Side-chain changes in a minibinder against UPF0102 protein B0F89_11286

The starting design is a helical minibinder of 68 residues that lays its third helix across helix, strand and loop residues of its target, UPF0102 protein B0F89_11286 from Campylobacterota. All structures and outcomes described here are computed predictions, not experimental measurements.

Target sequence: MIGKTLSKNKGNLAENKACEFLISQNFKIIEKNFYAKKLGEIDIIAKKNSIYHFCEVKSANDYETAVNNISKSKISKLTRSIDYYLQIKNLNTAYTLDAIIVVDEEITHLENITF

Starting design: SQLGKDIARVMELSLRDGLLTEEEVEEEFKKLVDKHFSDKSEEERAKIYLKILVIGYRMAKDWKAANQ

The two are predicted to dock like this:
Amino acid sequence: MIGKTLSKNKGNLAENKACEFLISQNFKIIEKNFYAKKLGEIDIIAKKNSIYHFCEVKSANDYETAVNNISKSKISKLTRSIDYYLQIKNLNTAYTLDAIIVVDEEITHLENITF
Amino acid sequence: SQLGKDIARVMELSLRDGLLTEEEVEEEFKKLVDKHFSDKSEEERAKIYLKILVIGYRMAKDWKAANQ
């Protein structure tokens, strides 16, 4: 249980650090940990310059490992969760799917990872 | 492009032929990034890798829709 608890605490800390980073970059945090029922969860929903940013937060002891923890399956769930969010909020807006990579105190914001 | 052809080949092996697991597809995508973008920074290669995952997701979705 100790390893599982430590991993969860790192995830919570990473999300907090990601939010603080986004605020420092003049994003407005719209919502955190939005639950899209069976479709999945969106870690952070932020807005800047009339664009919604749907952010997946990943952390690890190094950058490559954090990035590699984002799977094709997770991308699938995120995409469907975004569609659900836009539908229930009746939003017809510009948006991006972003990744926020957290390694210790270093934050890398990879904007617009869709094509 | 050659990258697009390489991605399509990996997805064909996975979806049509059943020869690759999801984890194996992800490993092949990492190899493609190394092959095609060795001159890019770690950060840029990470962004490219994630975009390739999105492409793979879309191809899987289209394949399932076409094969229902």

Along the third helix, Leu50, Leu53 and Val54 cover a largely nonpolar target surface that includes Val67, Ile70, Ile75 and Ile113. The second helix meets the target around Asn68 and Ser71 to Ser73, and the first contributes Met11, beside target Lys72. Each mutant is compared with its parent, the best design up to that point.

With serine in place of Lys30, in the second helix, predicted affinity falls sharply. The lysine rests against target Asn68, whereas the mutant cannot be placed reliably on the target. Serine is probably too short to supply that contact.

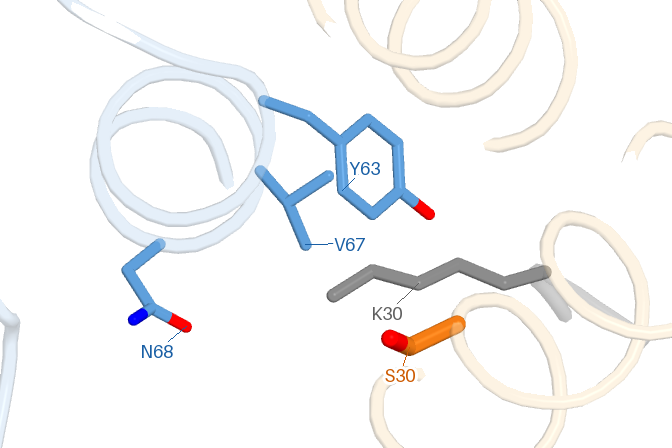
Serine in place of Lys30 near target Tyr63, Val67 and Asn68, with the old side chain gray, the new one orange and target residues blue. In every panel, a dashed line is a polar contact in that particular model; some don't hold up in repeat predictions, and the text doesn't count them.

Glutamate in place of Gly56, in the third helix, leaves the ranking about the same. Glycine only grazes target Lys72, while glutamate forms a salt bridge with it. Losses elsewhere, including the hydrogen bond from binder Glu22 to the backbone of target Ser73, may offset this. The change is not kept.

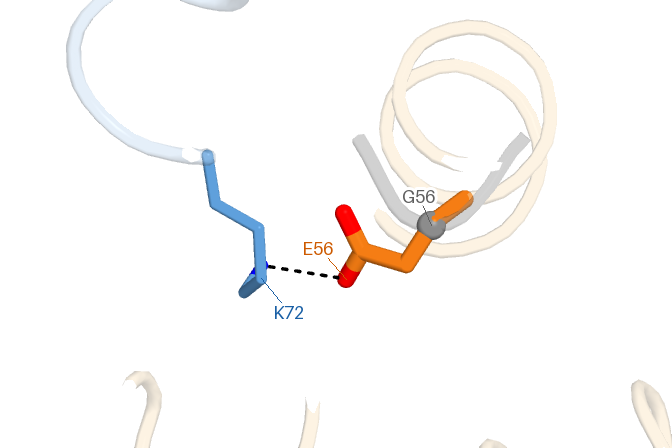
Glutamate in place of Gly56, beside target Lys72.

A mutant with arginine in place of Glu42 and tyrosine in place of Val54, both in the third helix, ranks far higher and becomes the parent. Arginine still lies against target Tyr63, and tyrosine keeps valine's partners, target Ile75 and Thr114. The larger ring may cover them more fully, and a positive charge may suit nearby target Glu106, but this mutant cannot divide the credit.

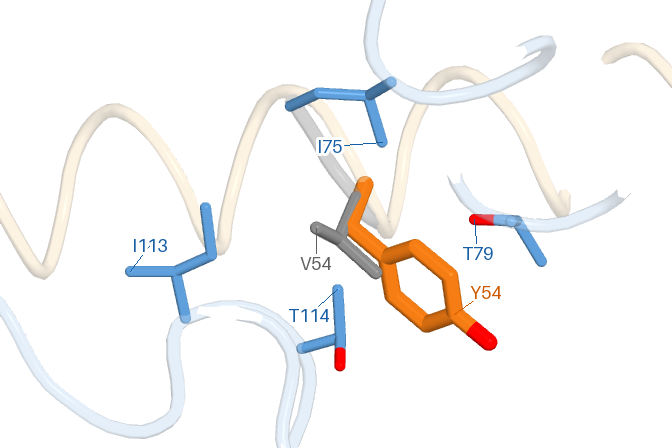
Tyrosine in place of Val54, with target Ile75, Thr79, Ile113 and Thr114.

Arginine in place of Lys30 is expected to enhance affinity and is carried forward. Both side chains touch target Asn68, so the contacts do not explain the gain, although the flat guanidinium group may fit better against the amide.

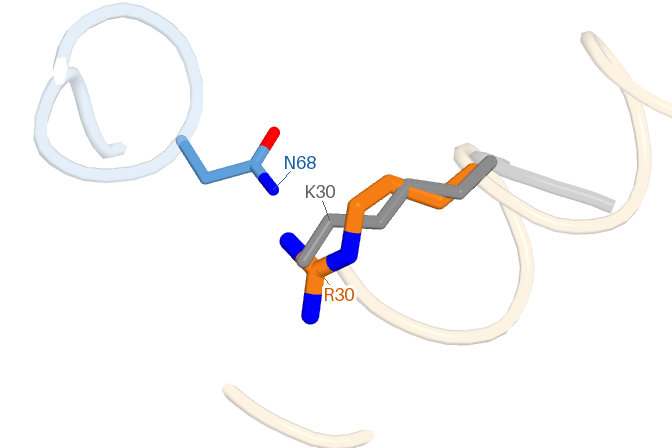
Arginine in place of Lys30, beside target Asn68.

For methionine in place of Lys47 together with arginine in place of Gly56, the predicted effect is negative. Position 47, in the third helix, trades a hydrogen bond to the backbone of target Glu111 for nonpolar contact with target Leu110 and Ile113. Arg56 brings positive charge close to target Lys72, which loses its salt bridge with binder Glu22 and its backbone hydrogen bond with binder Glu26. Repulsion is a plausible cause, though either change could be responsible.

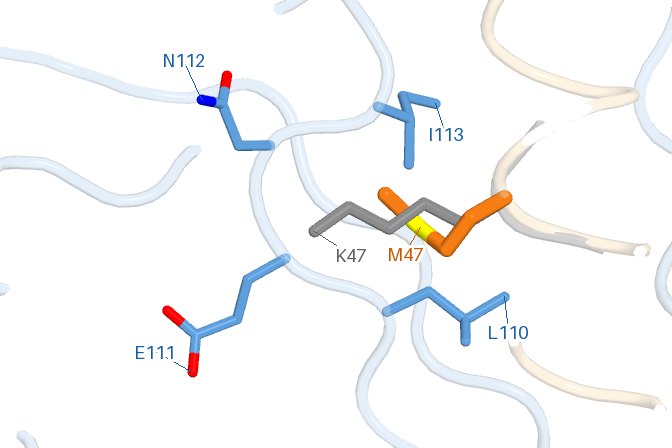
Methionine in place of Lys47, with target Leu110, Glu111, Asn112 and Ile113.

Leucine in place of Arg42 ranks lower. In the parent, arginine both contacts target Tyr63 and forms a salt bridge with target Glu106. Leucine keeps the former and reaches target Glu64, but cannot pair with a charge, which suggests that the salt bridge matters.

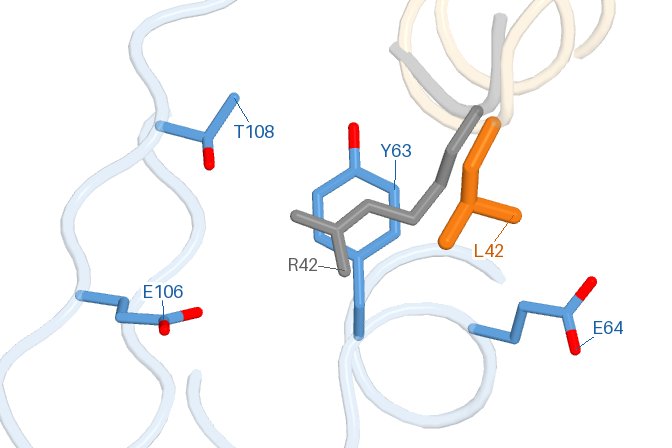
Leucine in place of Arg42, with target Tyr63, Glu64, Glu106 and Thr108.

Lysine in place of Val10, combined with valine in place of Tyr54, is expected to reduce affinity greatly. No dependable bound arrangement emerges. The tyrosine ring is gone from target Ile75 and Thr114, while Val10, in the first helix, has no stable target contact to lose. Because the starting design docks with valine at 54, the lysine may share the blame, perhaps by disturbing the binder's fold.

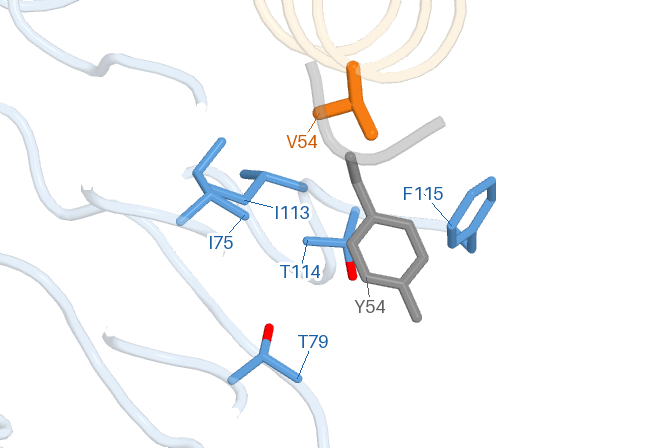
Valine in place of Tyr54, with target Ile75, Thr79 and Ile113 to Phe115.

With threonine in place of Tyr54 as the only change, predicted affinity falls. Threonine retains target Thr114 but no longer reaches target Ile75, and binder Leu53 loses contact with target Lys72. A small polar side chain seems to fill this site less well than an aromatic ring.

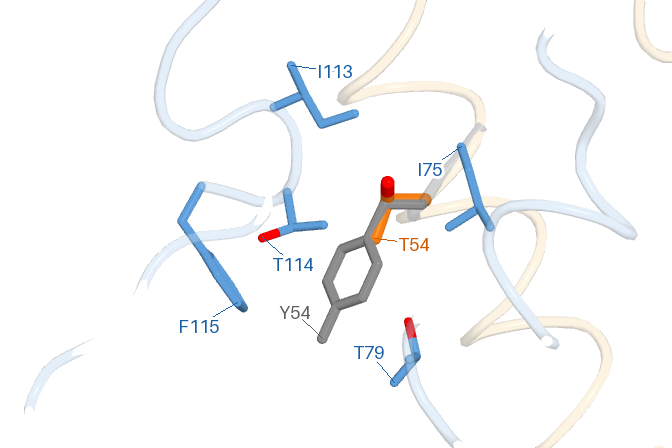
Threonine in place of Tyr54, with target Ile75, Thr79 and Ile113 to Phe115.

Pairing threonine in place of Tyr54 with leucine in place of Arg58 also has a negative predicted effect. Neither residue at 58, a helical turn further along, engages the target consistently. Here threonine touches both target Ile75 and Thr114, so merely reaching them appears insufficient, and the area covered may matter more.

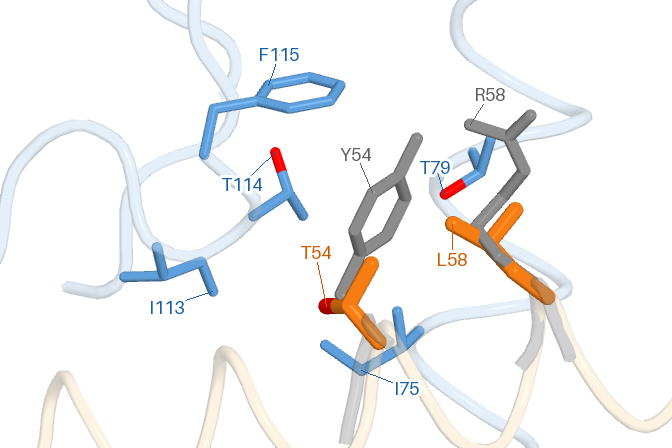
Threonine in place of Tyr54 and leucine in place of Arg58, with target Ile75, Thr79 and Ile113 to Phe115.

With glutamate in place of Ala60, predicted affinity rises, and the mutant becomes the parent. Alanine, late in the third helix, makes no lasting contact with the target, whereas glutamate forms a salt bridge with target Lys72. Unlike glutamate at 56, it does so without displacing other contacts, which may explain the difference.

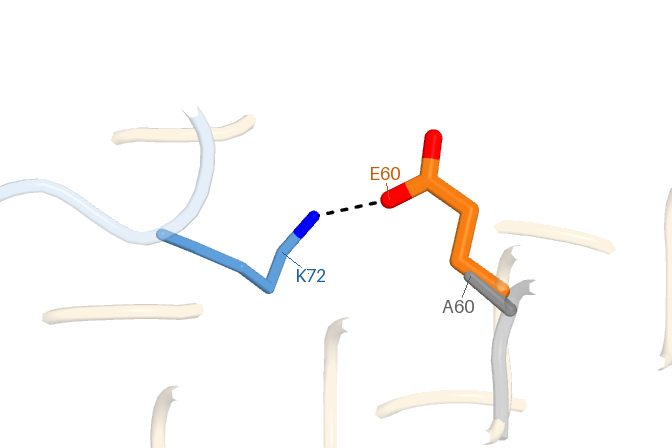
Glutamate in place of Ala60, beside target Lys72.

In this new parent, threonine in place of Tyr54 again ranks lower. Contact with target Ile75 is lost while that with target Thr114 remains, so the added salt bridge does not appear to make the ring dispensable.

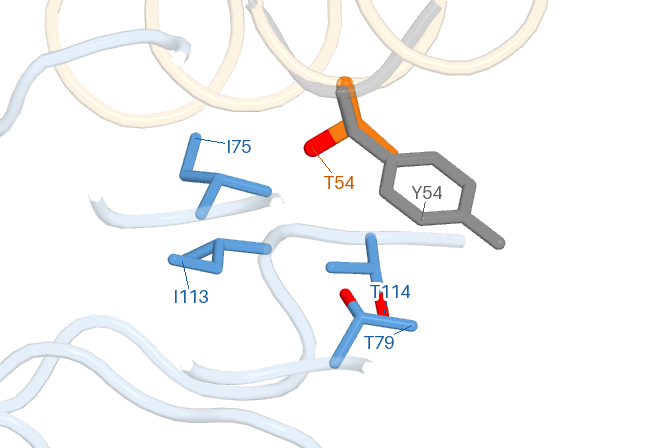
Threonine in place of Tyr54, with target Ile75, Thr79, Ile113 and Thr114.

Glutamate in place of Tyr57, in the third helix, leaves predicted affinity essentially unchanged and is not retained. Tyrosine lies against target Ser76 and Thr79. Glutamate gives up the threonine, hydrogen-bonds to the serine and touches target Lys72 without forming a salt bridge, apparently an even exchange.

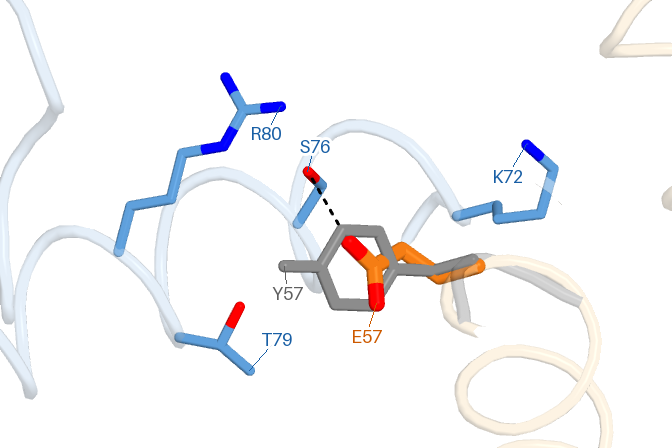
Glutamate in place of Tyr57, with target Lys72, Ser76, Thr79 and Arg80.

Tyrosine in place of Leu53 has a strongly negative predicted effect. Leucine nestles against target Ser71, Lys72 and Ile75 in the middle of the interface, and the mutant finds no convincing position on the target. The space probably cannot accommodate a long, rigid ring with a polar tip.

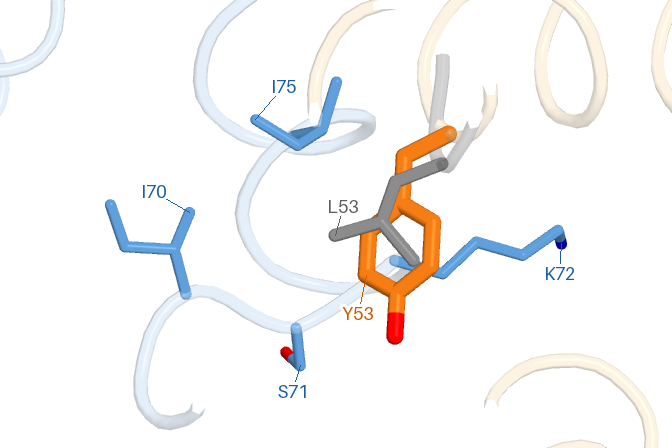
Tyrosine in place of Leu53, with target Ile70, Ser71, Lys72 and Ile75.

Arginine in place of Tyr49 with tyrosine in place of Leu50 is expected to reduce affinity. Where Tyr49 simply touches target Val67, arginine hydrogen-bonds to the target backbone at Val67, Asn68 and Ile70. Tyr50 keeps leucine's partners and extends to target Ile75 and Ala99. However, binder Arg30 parts from target Asn68, and binder Ala46 from target Tyr63. The pair may shift the binder in its seat, though neither change is tested alone.

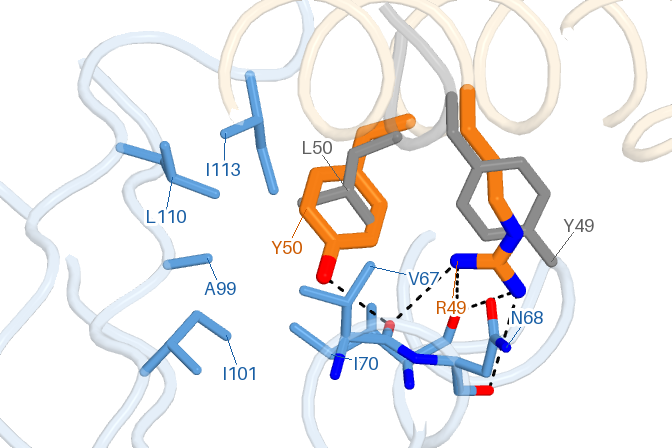
Arginine in place of Tyr49 and tyrosine in place of Leu50, with target residues including Val67, Asn68, Ile70, Ala99 and Ile113.

Tryptophan in place of Val25, in the second helix, ranks far lower. Valine scarcely reaches target Lys72, while tryptophan presses against it, and no contact is lost. The contacts thus leave the drop unexplained, although the bulky indole may crowd the lysine or the binder's own helices.

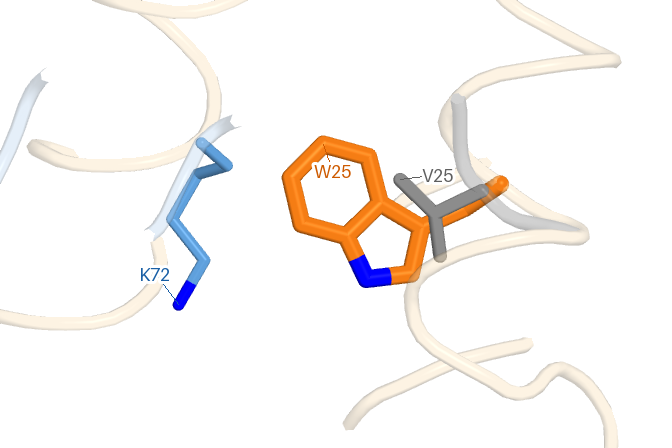
Tryptophan in place of Val25, beside target Lys72.

Valine in place of Ile55, in the third helix, ranks about level with the parent, which is retained. The shorter side chain loses its contact with target Phe115, suggesting that this contact contributes little.

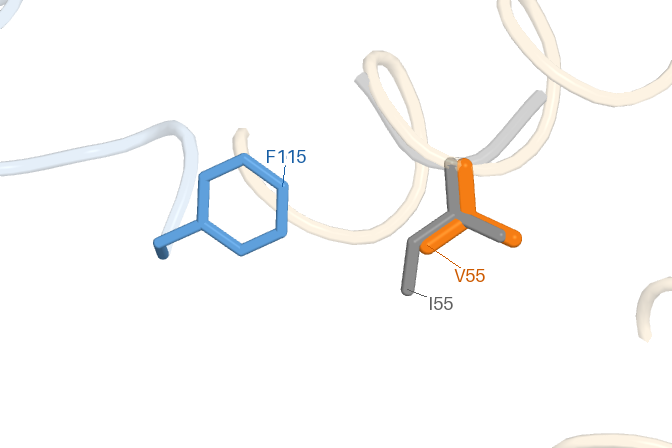
Valine in place of Ile55, beside target Phe115.

For asparagine in place of Tyr57, the predicted effect is positive, and the change is kept. Asparagine leaves target Thr79, stays against target Ser76 and hydrogen-bonds to both the backbone and the side chain of target Lys72. Its amide can donate as well as accept hydrogen bonds, which may be why it helps where glutamate is neutral.

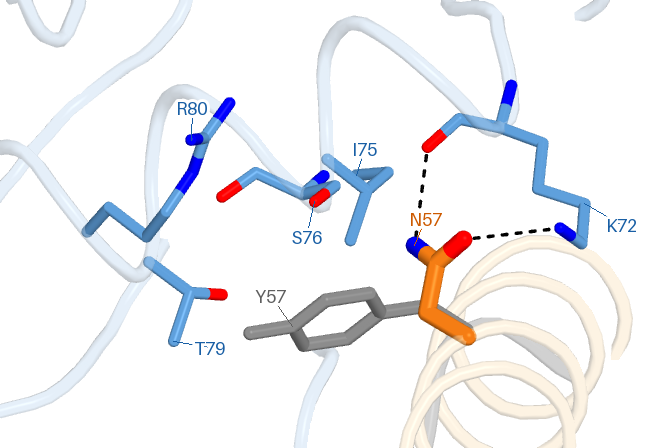
Asparagine in place of Tyr57, with target Lys72, Ile75, Ser76, Thr79 and Arg80.

This mutant is the best of the series. It carries Arg30, Arg42, Tyr54, Asn57 and Glu60, ranks far higher than the starting design and has a confidently predicted interface.

Final design: SQLGKDIARVMELSLRDGLLTEEEVEEEFRKLVDKHFSDKSREERAKIYLKILYIGNRMEKDWKAANQ

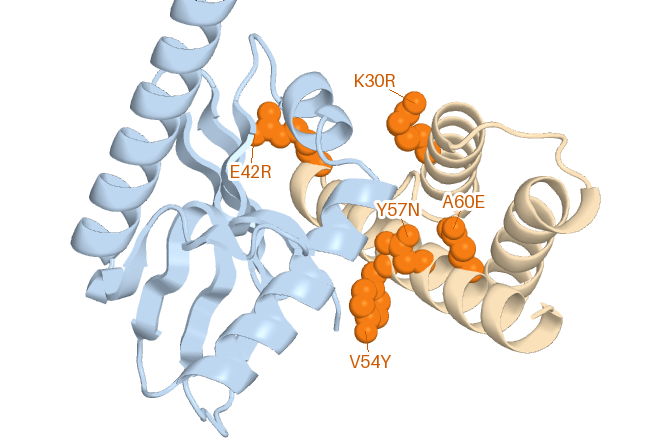
The whole final complex, with the target pale blue, the binder pale orange and the side chains that differ from the start as orange spheres.

Against this target, the predictions favor a third helix with a nonpolar center, in which Leu50 and Leu53 cover target Ile70, Ile75 and Ile113 and a large aromatic residue at 54 spans target Ile75 and Thr114. Around target Lys72 they favor well-placed polar partners, namely a small amide at 57 and a carboxylate at 60, alongside binder Glu22 and Glu26. Arginine is preferred at 30, against target Asn68, and at 42, where it reaches target Tyr63 and Glu106. Position 55 tolerates slight shortening. The predictions disfavor small side chains at 30 and 54, leucine at 42 and bulky rings at 25 and 53. Less certainly, since the evidence comes from paired changes, they also argue against positive charge at 10 or 56, methionine at 47, and arginine at 49 combined with tyrosine at 50.